Target, a lipid/polyisoprenoid-binding YceI-like domain-containing protein from Pseudomonadota: MSHVQRPGLSRRLLPLLLIPLGLQAGMARAETQHLTLDGHNARSSLHAKSLLGDVDGSFGQVSGSLDYDLSAQTCKVDMSMQVESLQVGRPIMRKLMMSSALLDAGKYPTMHFTGHCVPLVRNGKVITQLVGDLTMRDQTHPVTFITEMIFHHNTLVKLRSSTTFDQRRWGVSTMLHTVHPMVSSTAEITLDADAPATSATRTAKT

Starting nanobody (VHH), numbered sequentially: DVQLQASGGGSVQAGGSLRLSCVASQNVSSIFAAGWYRQVPGSQRERVALITRHHIHYAGSVEGRFTISRDNAKNSIYLQMNNLKPEDSAVYYCRAEYDSAYWGQGTQVTVSS

In silico complex, binder last:
């Protein structure tokens, strides 16, 4: 096997040694990448239907971790949202959502998800399921998201996970059928193409 | 690979306290998640407490009575159980998730009324 020598090792020898040398740099396997989640790189949003109009909301305060390995198609997710950071365009609807009939934010200040990726083959394509547990109010139940990987120039730049769940399982009232029980949830995680997610060199250095 | 040694179980009267310990053979500072689970015969294991890099969560039935913690210097995960009730009687298992998940052996907790 031929080895590739670094060009800067000896200036006098570089033109005469165009011999490929075995370097370990190009043979490194992909490793687990670590990304700390916050409001800059992660979004969690929900959509619910109601007789009073649709509710579209996003959480302004998000925290957690993503560990992922693209070659193994594995991931682990730990993500928390501050319930009172939920942004909804209508102030009366936001107040209602914070109430004890719905999210009961005064008693249950956080929503939390922890889970892992499971690759699945469908129609000859690999799709990723994010399988885990969602805690909302005082209940924890399993939830599975379908995860879309979004690439730009062969670099992964975004993960988008989506699902629909029955919020009644967490004790959320439908208020005499005013609010549809099924909620659509989307989480988007933006990966920095310039640096790994575990790098402390971004503005949120530790 | 990773060995988890659980201890601290025993018998106690209702209202009493116990502290469970789980000593890991690898640094607990690098874990993704760790937790305590419990199981009574004939039932599935239930998650009692979870600690991750950023969050701590408890089952509703133990909220305010149990506290999970991590001691990186001792490579240990703890479960402080206060105000114990007979329904807390179970075999308790620790779990640590690095790249893969590992389980400790069970430790029995028995709470008499």

All structures and substitution effects here were inferred from computational predictions, not measured.

## Step 1: H55→Q

In CDR2, H55 hydrogen-bonded to the target's S63 and D78 and lay against M79, S80 and H112. The predicted consequence of H55→Q was greatly weakened binding, so the starting design remained the parent sequence. The variant had no reliable placement on the target. Glutamine can form hydrogen bonds, but probably could not reproduce the ring's combination of bonding and packing.

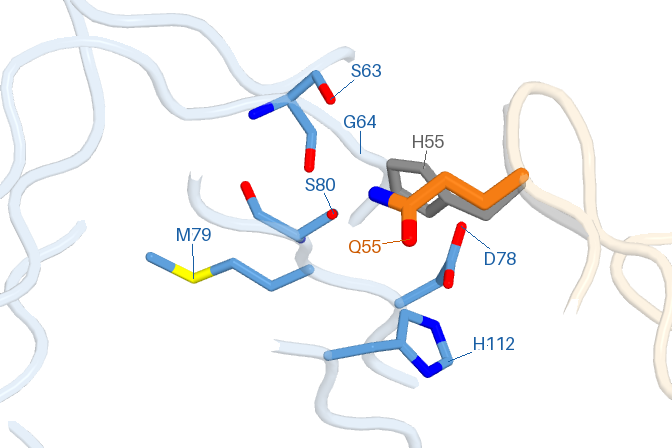
H55→Q overlaid on the earlier pose near target S63, D78 and H112, with the old side chain gray, the new one orange and target residues blue. Each close-up shows one of several predicted models, with close polar atoms joined by dashes; the text follows the consensus of the predictions, so the two can differ.

## Step 2: Y98→A

Y98, in CDR3, only grazed the target's K76. The Y98→A variant was predicted to perform far worse than the parent sequence and was dropped. Its position on the target became uncertain, a loss that so faint a contact does not explain.

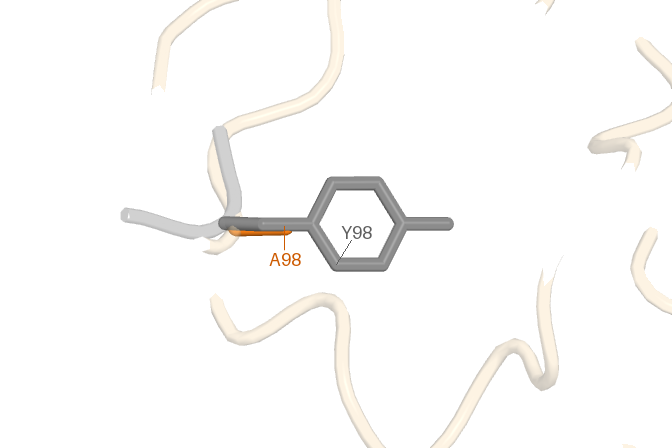
Y98→A overlaid on the earlier pose, with no target residue close enough to draw.

## Step 3: H54→S, E97→L, Y98→D, D99→N

H54 in CDR2 touched and hydrogen-bonded to the target's G64 and S65. In CDR3, E97 rested on target K76, Y98 grazed it, and D99 brushed target T32 and K76. With these four substitutions, binding was predicted to be better, and the variant became the parent sequence.

S54 kept both hydrogen bonds. L97 settled against target T114, G115 and H116, D98 formed a salt bridge with K76, and N99 met T74. The binder's R95 also gained a salt bridge to target D133. Pairing an acid with the lysine while giving leucine a surface to cover plausibly helped, though no substitution could be credited individually.

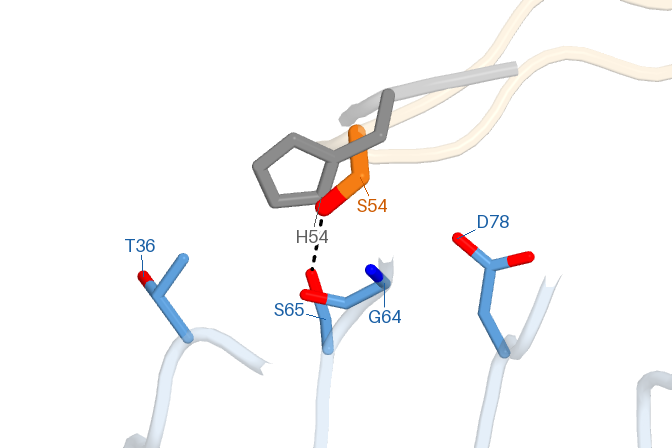
H54→S beside target G64, S65 and D78.

## Step 4: H55→K, A59→R

H55 hydrogen-bonded to the target's S63 and D78, while A59, also in CDR2, had marginal contact with target D138. The pair sharply weakened predicted binding and was discarded. No dependable complex emerged, although both new positive charges replaced residues near aspartates. Losing the histidine may have been enough, given step 1.

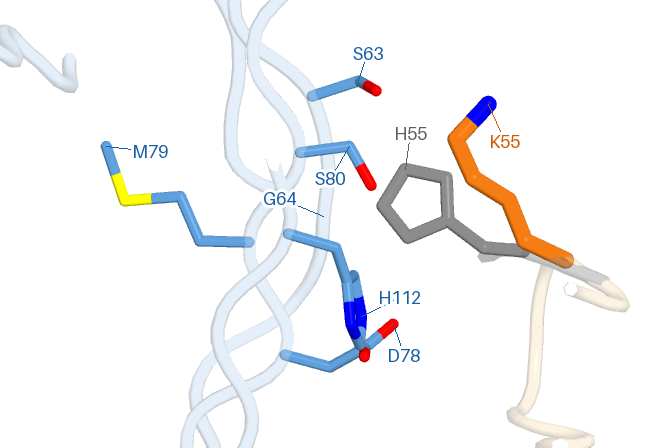
H55→K among target S63, D78, S80 and H112.

## Step 5: F32→G

F32, in CDR1, lay across the target's S65, D67, K76, V77 and D78. The F32→G variant performed far worse than the parent sequence in the prediction and was not kept. It found no well-defined pose. Glycine removes the whole side chain and loosens the backbone, probably leaving this stretch of target strands uncovered.

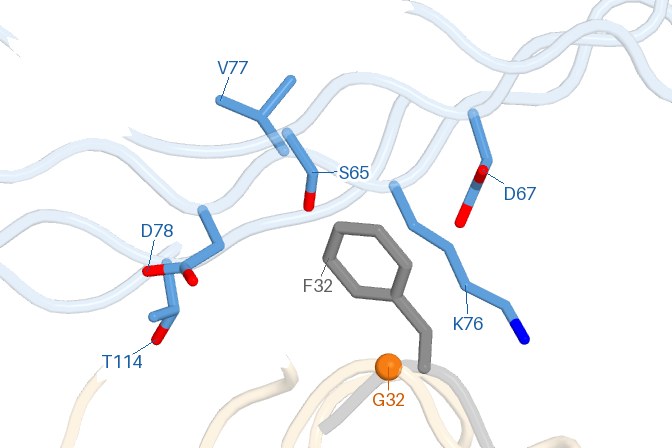
F32→G beside target S65, D67, K76, V77 and D78.

## Step 6: H55→N, D98→E

H55 bonded to the target's S63 and D78, and D98 paired with target K76. With both replaced, binding was expected to be much poorer, so the parent sequence stood. The complex could not be modelled with confidence. Asparagine mimics only part of histidine's ring, and glutamate carries the same charge farther out than aspartate, so either could have upset the geometry.

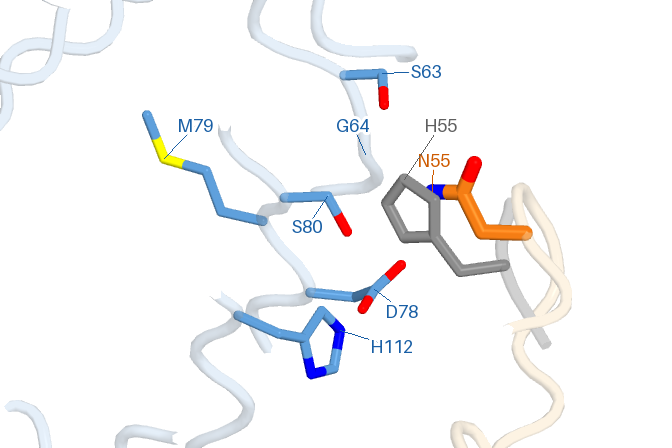
H55→N near target S63, D78, S80 and H112.

## Step 7: H55→N, L97→F, D98→E, A101→I

Besides H55 at target S63 and D78 and D98 at target K76, this step altered two more CDR3 residues. L97 covered target T114 to H116, and A101 skimmed H116. The computed consequence was greatly weakened binding, and the set was rejected. No trustworthy pose resulted, so the two larger hydrophobic side chains did not rescue the pair from step 6.

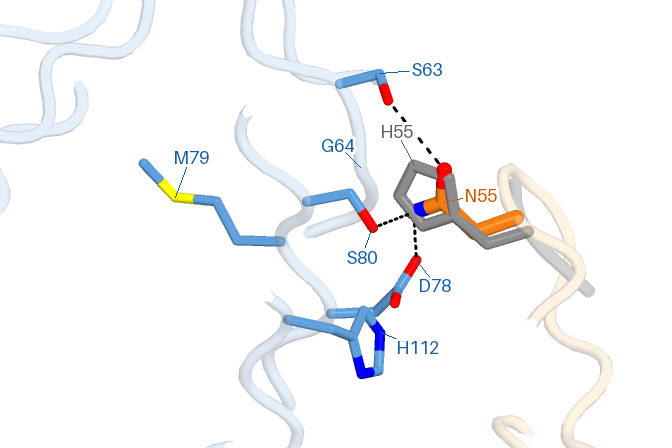
H55→N beside target S63, D78, M79 and S80.

## Step 8: L97→F, N99→G

L97 sat on the target's T114, G115 and H116, and N99 on its T74. This variant was predicted to fare far worse than the parent sequence and was set aside. Its placement was unreliable. Phenylalanine may have been too bulky for leucine's spot, or glycine may have cost the T74 contact and made CDR3 too flexible.

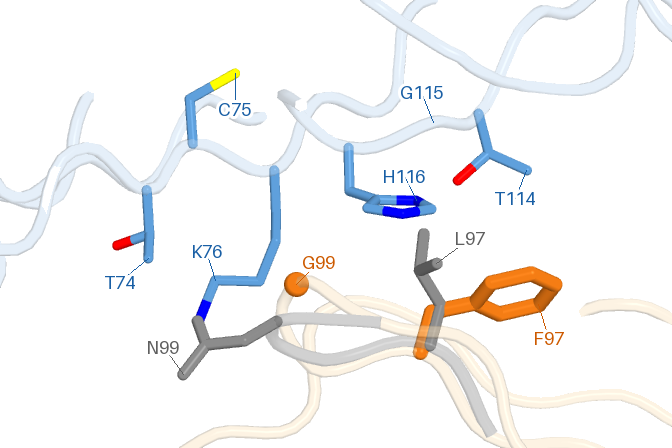
L97→F and N99→G overlaid on the earlier pose near target T74, K76 and T114 to H116.

## Step 9: F32→E, R53→K, H55→D, D98→L

F32 covered the target patch around V77, and R53 in CDR2 bonded to target S65 and formed a salt bridge with D67. H55 engaged target S63 and D78, and D98 engaged K76. With all four changed, predicted binding was much poorer, and the parent sequence stayed. No clear pose was found. Two new acids near the target's aspartates and the loss of K76's partner were all plausible liabilities.

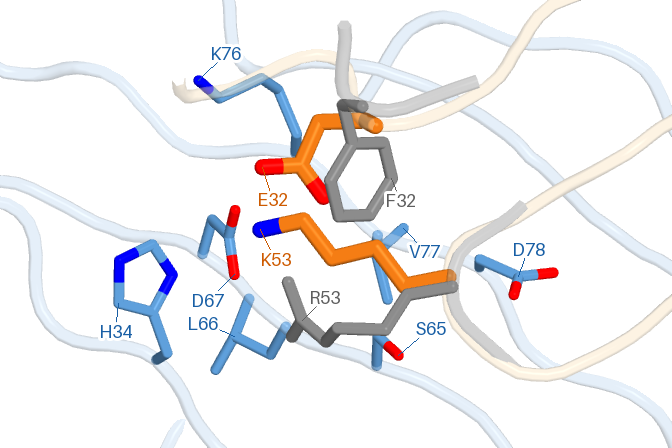
F32→E and R53→K overlaid on the earlier pose near target S65, D67, K76 and D78.

## Step 10: F32→Y, D98→N

F32 and D98 both met the target's K76, the first by packing and the second by charge. These substitutions greatly weakened modelled binding and were not retained. Small as they were, they left the pose in doubt. The added hydroxyl may have crowded the ring's site, or the neutral amide may have been a poor partner for lysine.

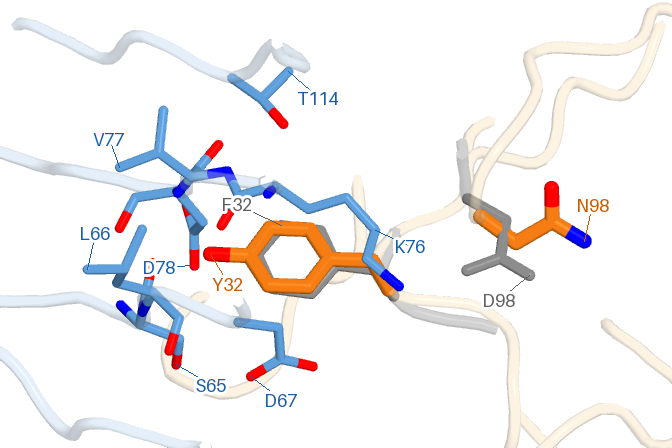
F32→Y and D98→N overlaid on the earlier pose near target D67, K76, V77 and D78.

## Step 11: R53→E, S54→T

R53 bonded to the target's S65 and D67, and S54 to S65 and the backbone of G64. The variant's predicted performance fell far below that of the parent sequence, which was kept. No convincing complex formed in the model. Reversing the charge beside D67 probably turned attraction into repulsion, though threonine's extra methyl may also have mattered.

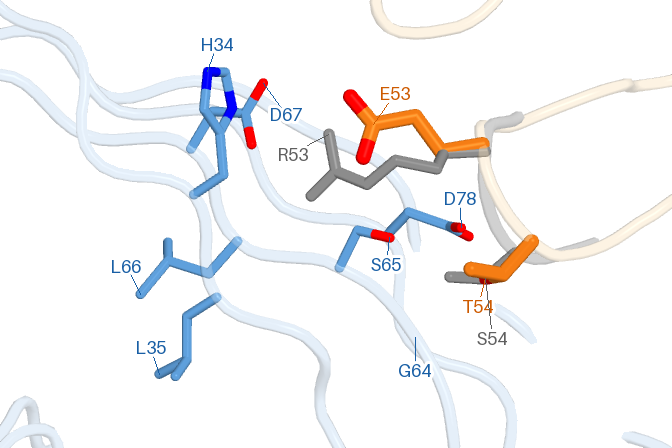
R53→E and S54→T overlaid on the earlier pose near target G64, S65 and D67.

## Step 12: T52→S

T52, in CDR2, leaned on the target's D78 and hydrogen-bonded to it. With T52→S, binding was expected to be better, and this became the parent sequence. Serine kept both interactions, while the binder's framework residue R47 gained a hydrogen bond to target H112 and contact with T135. The hydroxyl apparently sufficed, and removing the methyl may have let the surfaces settle together.

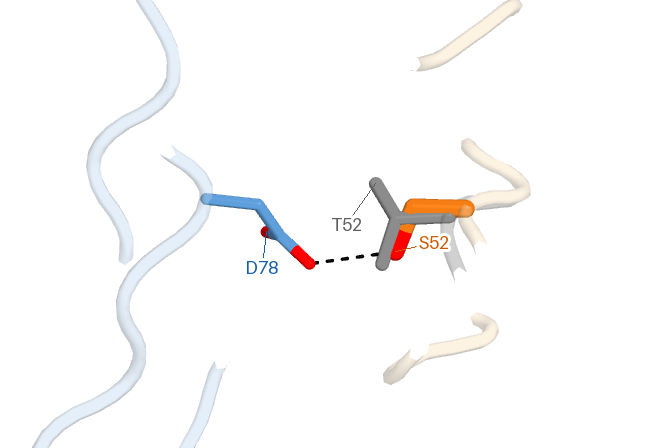
T52→S next to target D78.

## Step 13: A33→L, H57→T

A33 in CDR1 lightly touched the target's T114, and H57 in CDR2 rested against target H112. The predicted consequence was a steep loss of binding, and neither substitution was carried forward. The binder could not be placed reliably. Leucine may have lacked room beside F32, or threonine may have been too short to replace the contact between histidines.

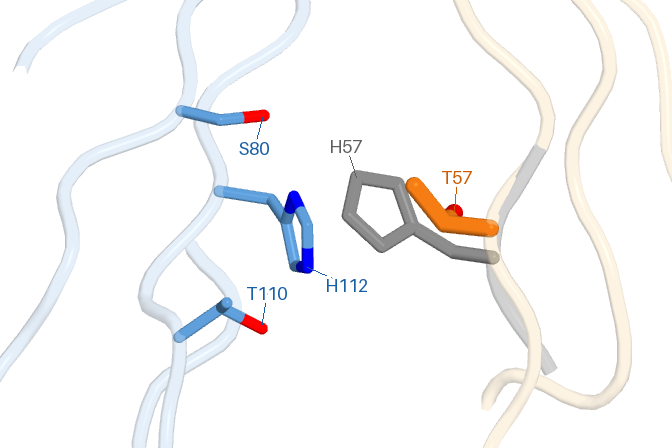
H57→T near target S80, T110 and H112.

## Step 14: A34→V, A101→V

A34 in CDR1 had no consistent target contact, and A101 just reached the target's H116. The double variant was predicted to outperform the parent sequence and replaced it.

Neither valine added contacts. Elsewhere, the binder's H57 gained a hydrogen bond to target H112, while R47 lost its packing against T135 and L50 its packing against H112. The contacts do not clearly explain the gain, which may reflect better support for the loops.

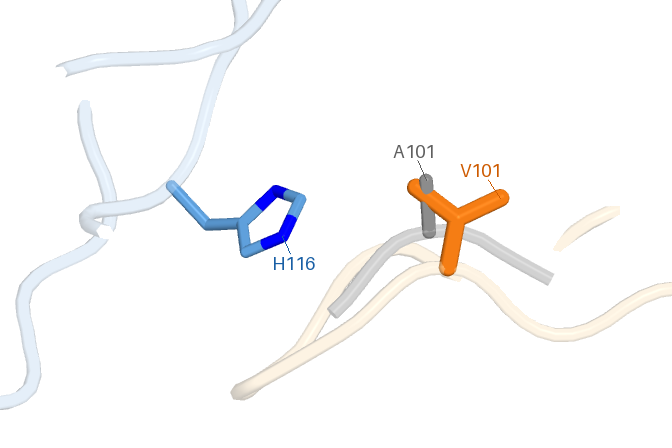
A101→V near target H116.

## Step 15: F32→R, R53→Y

F32 and R53 both met the target's S65 and D67, with F32 extending to K76, V77 and D78. With the two replaced, binding was predicted to be much poorer, and the variant was dropped. Its pose was unresolved. Tyrosine could not keep the D67 salt bridge, and a flexible arginine was probably a poor substitute for the flat ring.

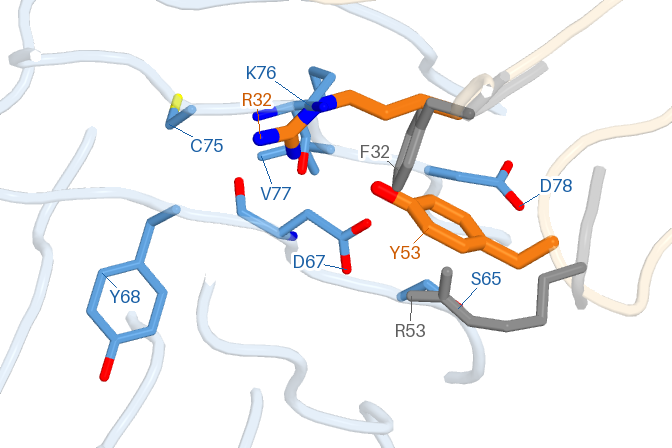
F32→R and R53→Y overlaid on the earlier pose near target S65, D67, K76 and D78.

## Step 16: F32→I

F32 spanned the target's S65 and D67 on one strand and K76 to D78 on another. F32→I weakened predicted binding, less drastically than glycine had, and was not adopted.

Isoleucine retained K76 to D78 but lost S65 and D67, and the pose shifted. The binder gained contacts from S30 to target K76, A33 to T114 and S52 to H112. It lost those from R47 to target H112, L50 to T114 and S54 to the G64 backbone (the hydrogen bond). Hydrophobic bulk seemed to do part of the job, with the ring's breadth needed to span both strands.

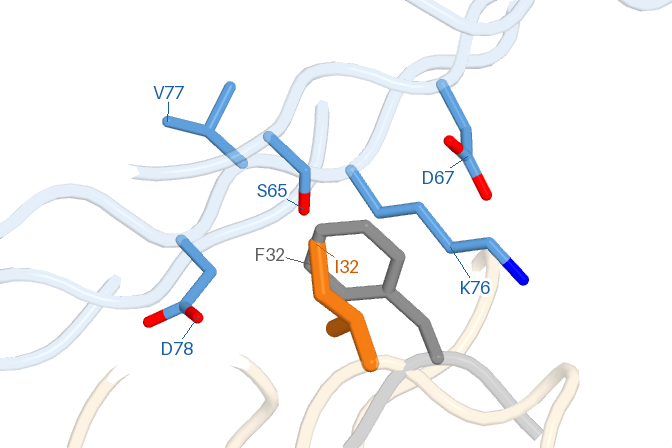
F32→I beside target S65, D67, K76, V77 and D78.

## Step 17: L97→T, D98→Q

L97 covered the target's T114 to H116, and D98 paired with its K76. This variant was computed to perform far worse than the parent sequence and was rejected. It had no credible pose, perhaps because it gave up both hydrophobic surface and a salt bridge.

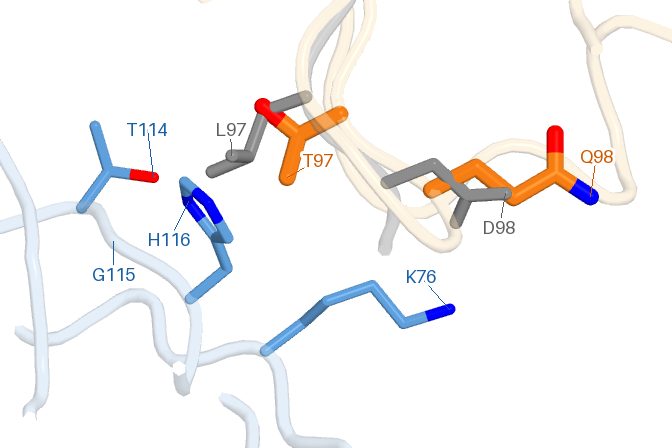
L97→T and D98→Q near target K76, T114, G115 and H116.

## What the predictions favored

The best design came from step 14 and carried A34→V, T52→S, H54→S, E97→L, Y98→D, D99→N and A101→V. It was predicted to bind far better than the start, with a confidently modelled interface.

Final sequence: DVQLQASGGGSVQAGGSLRLSCVASQNVSSIFAVGWYRQVPGSQRERVALISRSHIHYAGSVEGRFTISRDNAKNSIYLQMNNLKPEDSAVYYCRALDNSVYWGQGTQVTVSS

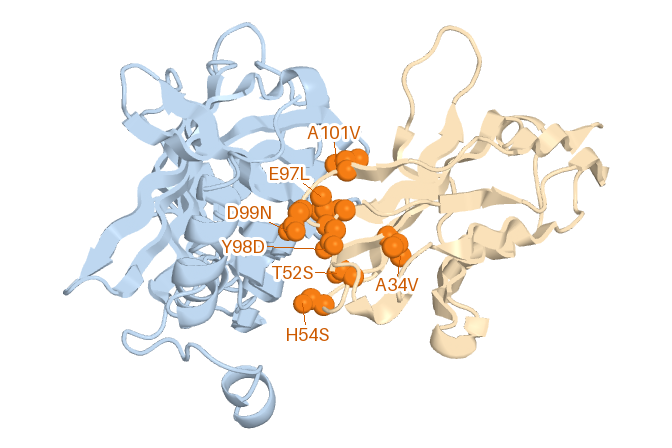
The final complex, with the target pale blue, the binder pale orange and side chains that differ from the start as orange spheres.

On this face of target strands, the predictions favored phenylalanine at binder position 32, spanning S65, D67 and K76 to D78, and histidine at 55, bonding to S63 and D78. Single substitutions supported both, and also favored serine over threonine at 52, against D78.

Other preferences rested on combined changes or modelled contacts. They included arginine at 53 for target D67, aspartate at 98 for K76 and leucine at 97 over T114 to H116. Polar side chains suited the rest: serine at 54 for target G64 and S65, histidine at 57 for H112 and asparagine at 99 for T74. In the final model, the binder's Y37 and R95 also engaged target D133, R47 bonded to H112 and T135, and L50 covered T114.

The predictions argued against replacing F32 or H55 and, less directly, against placing acids opposite the target's D67 and D78 or removing the charge paired with K76. Even conservative swaps at these sites appeared only in variants predicted to bind much more weakly.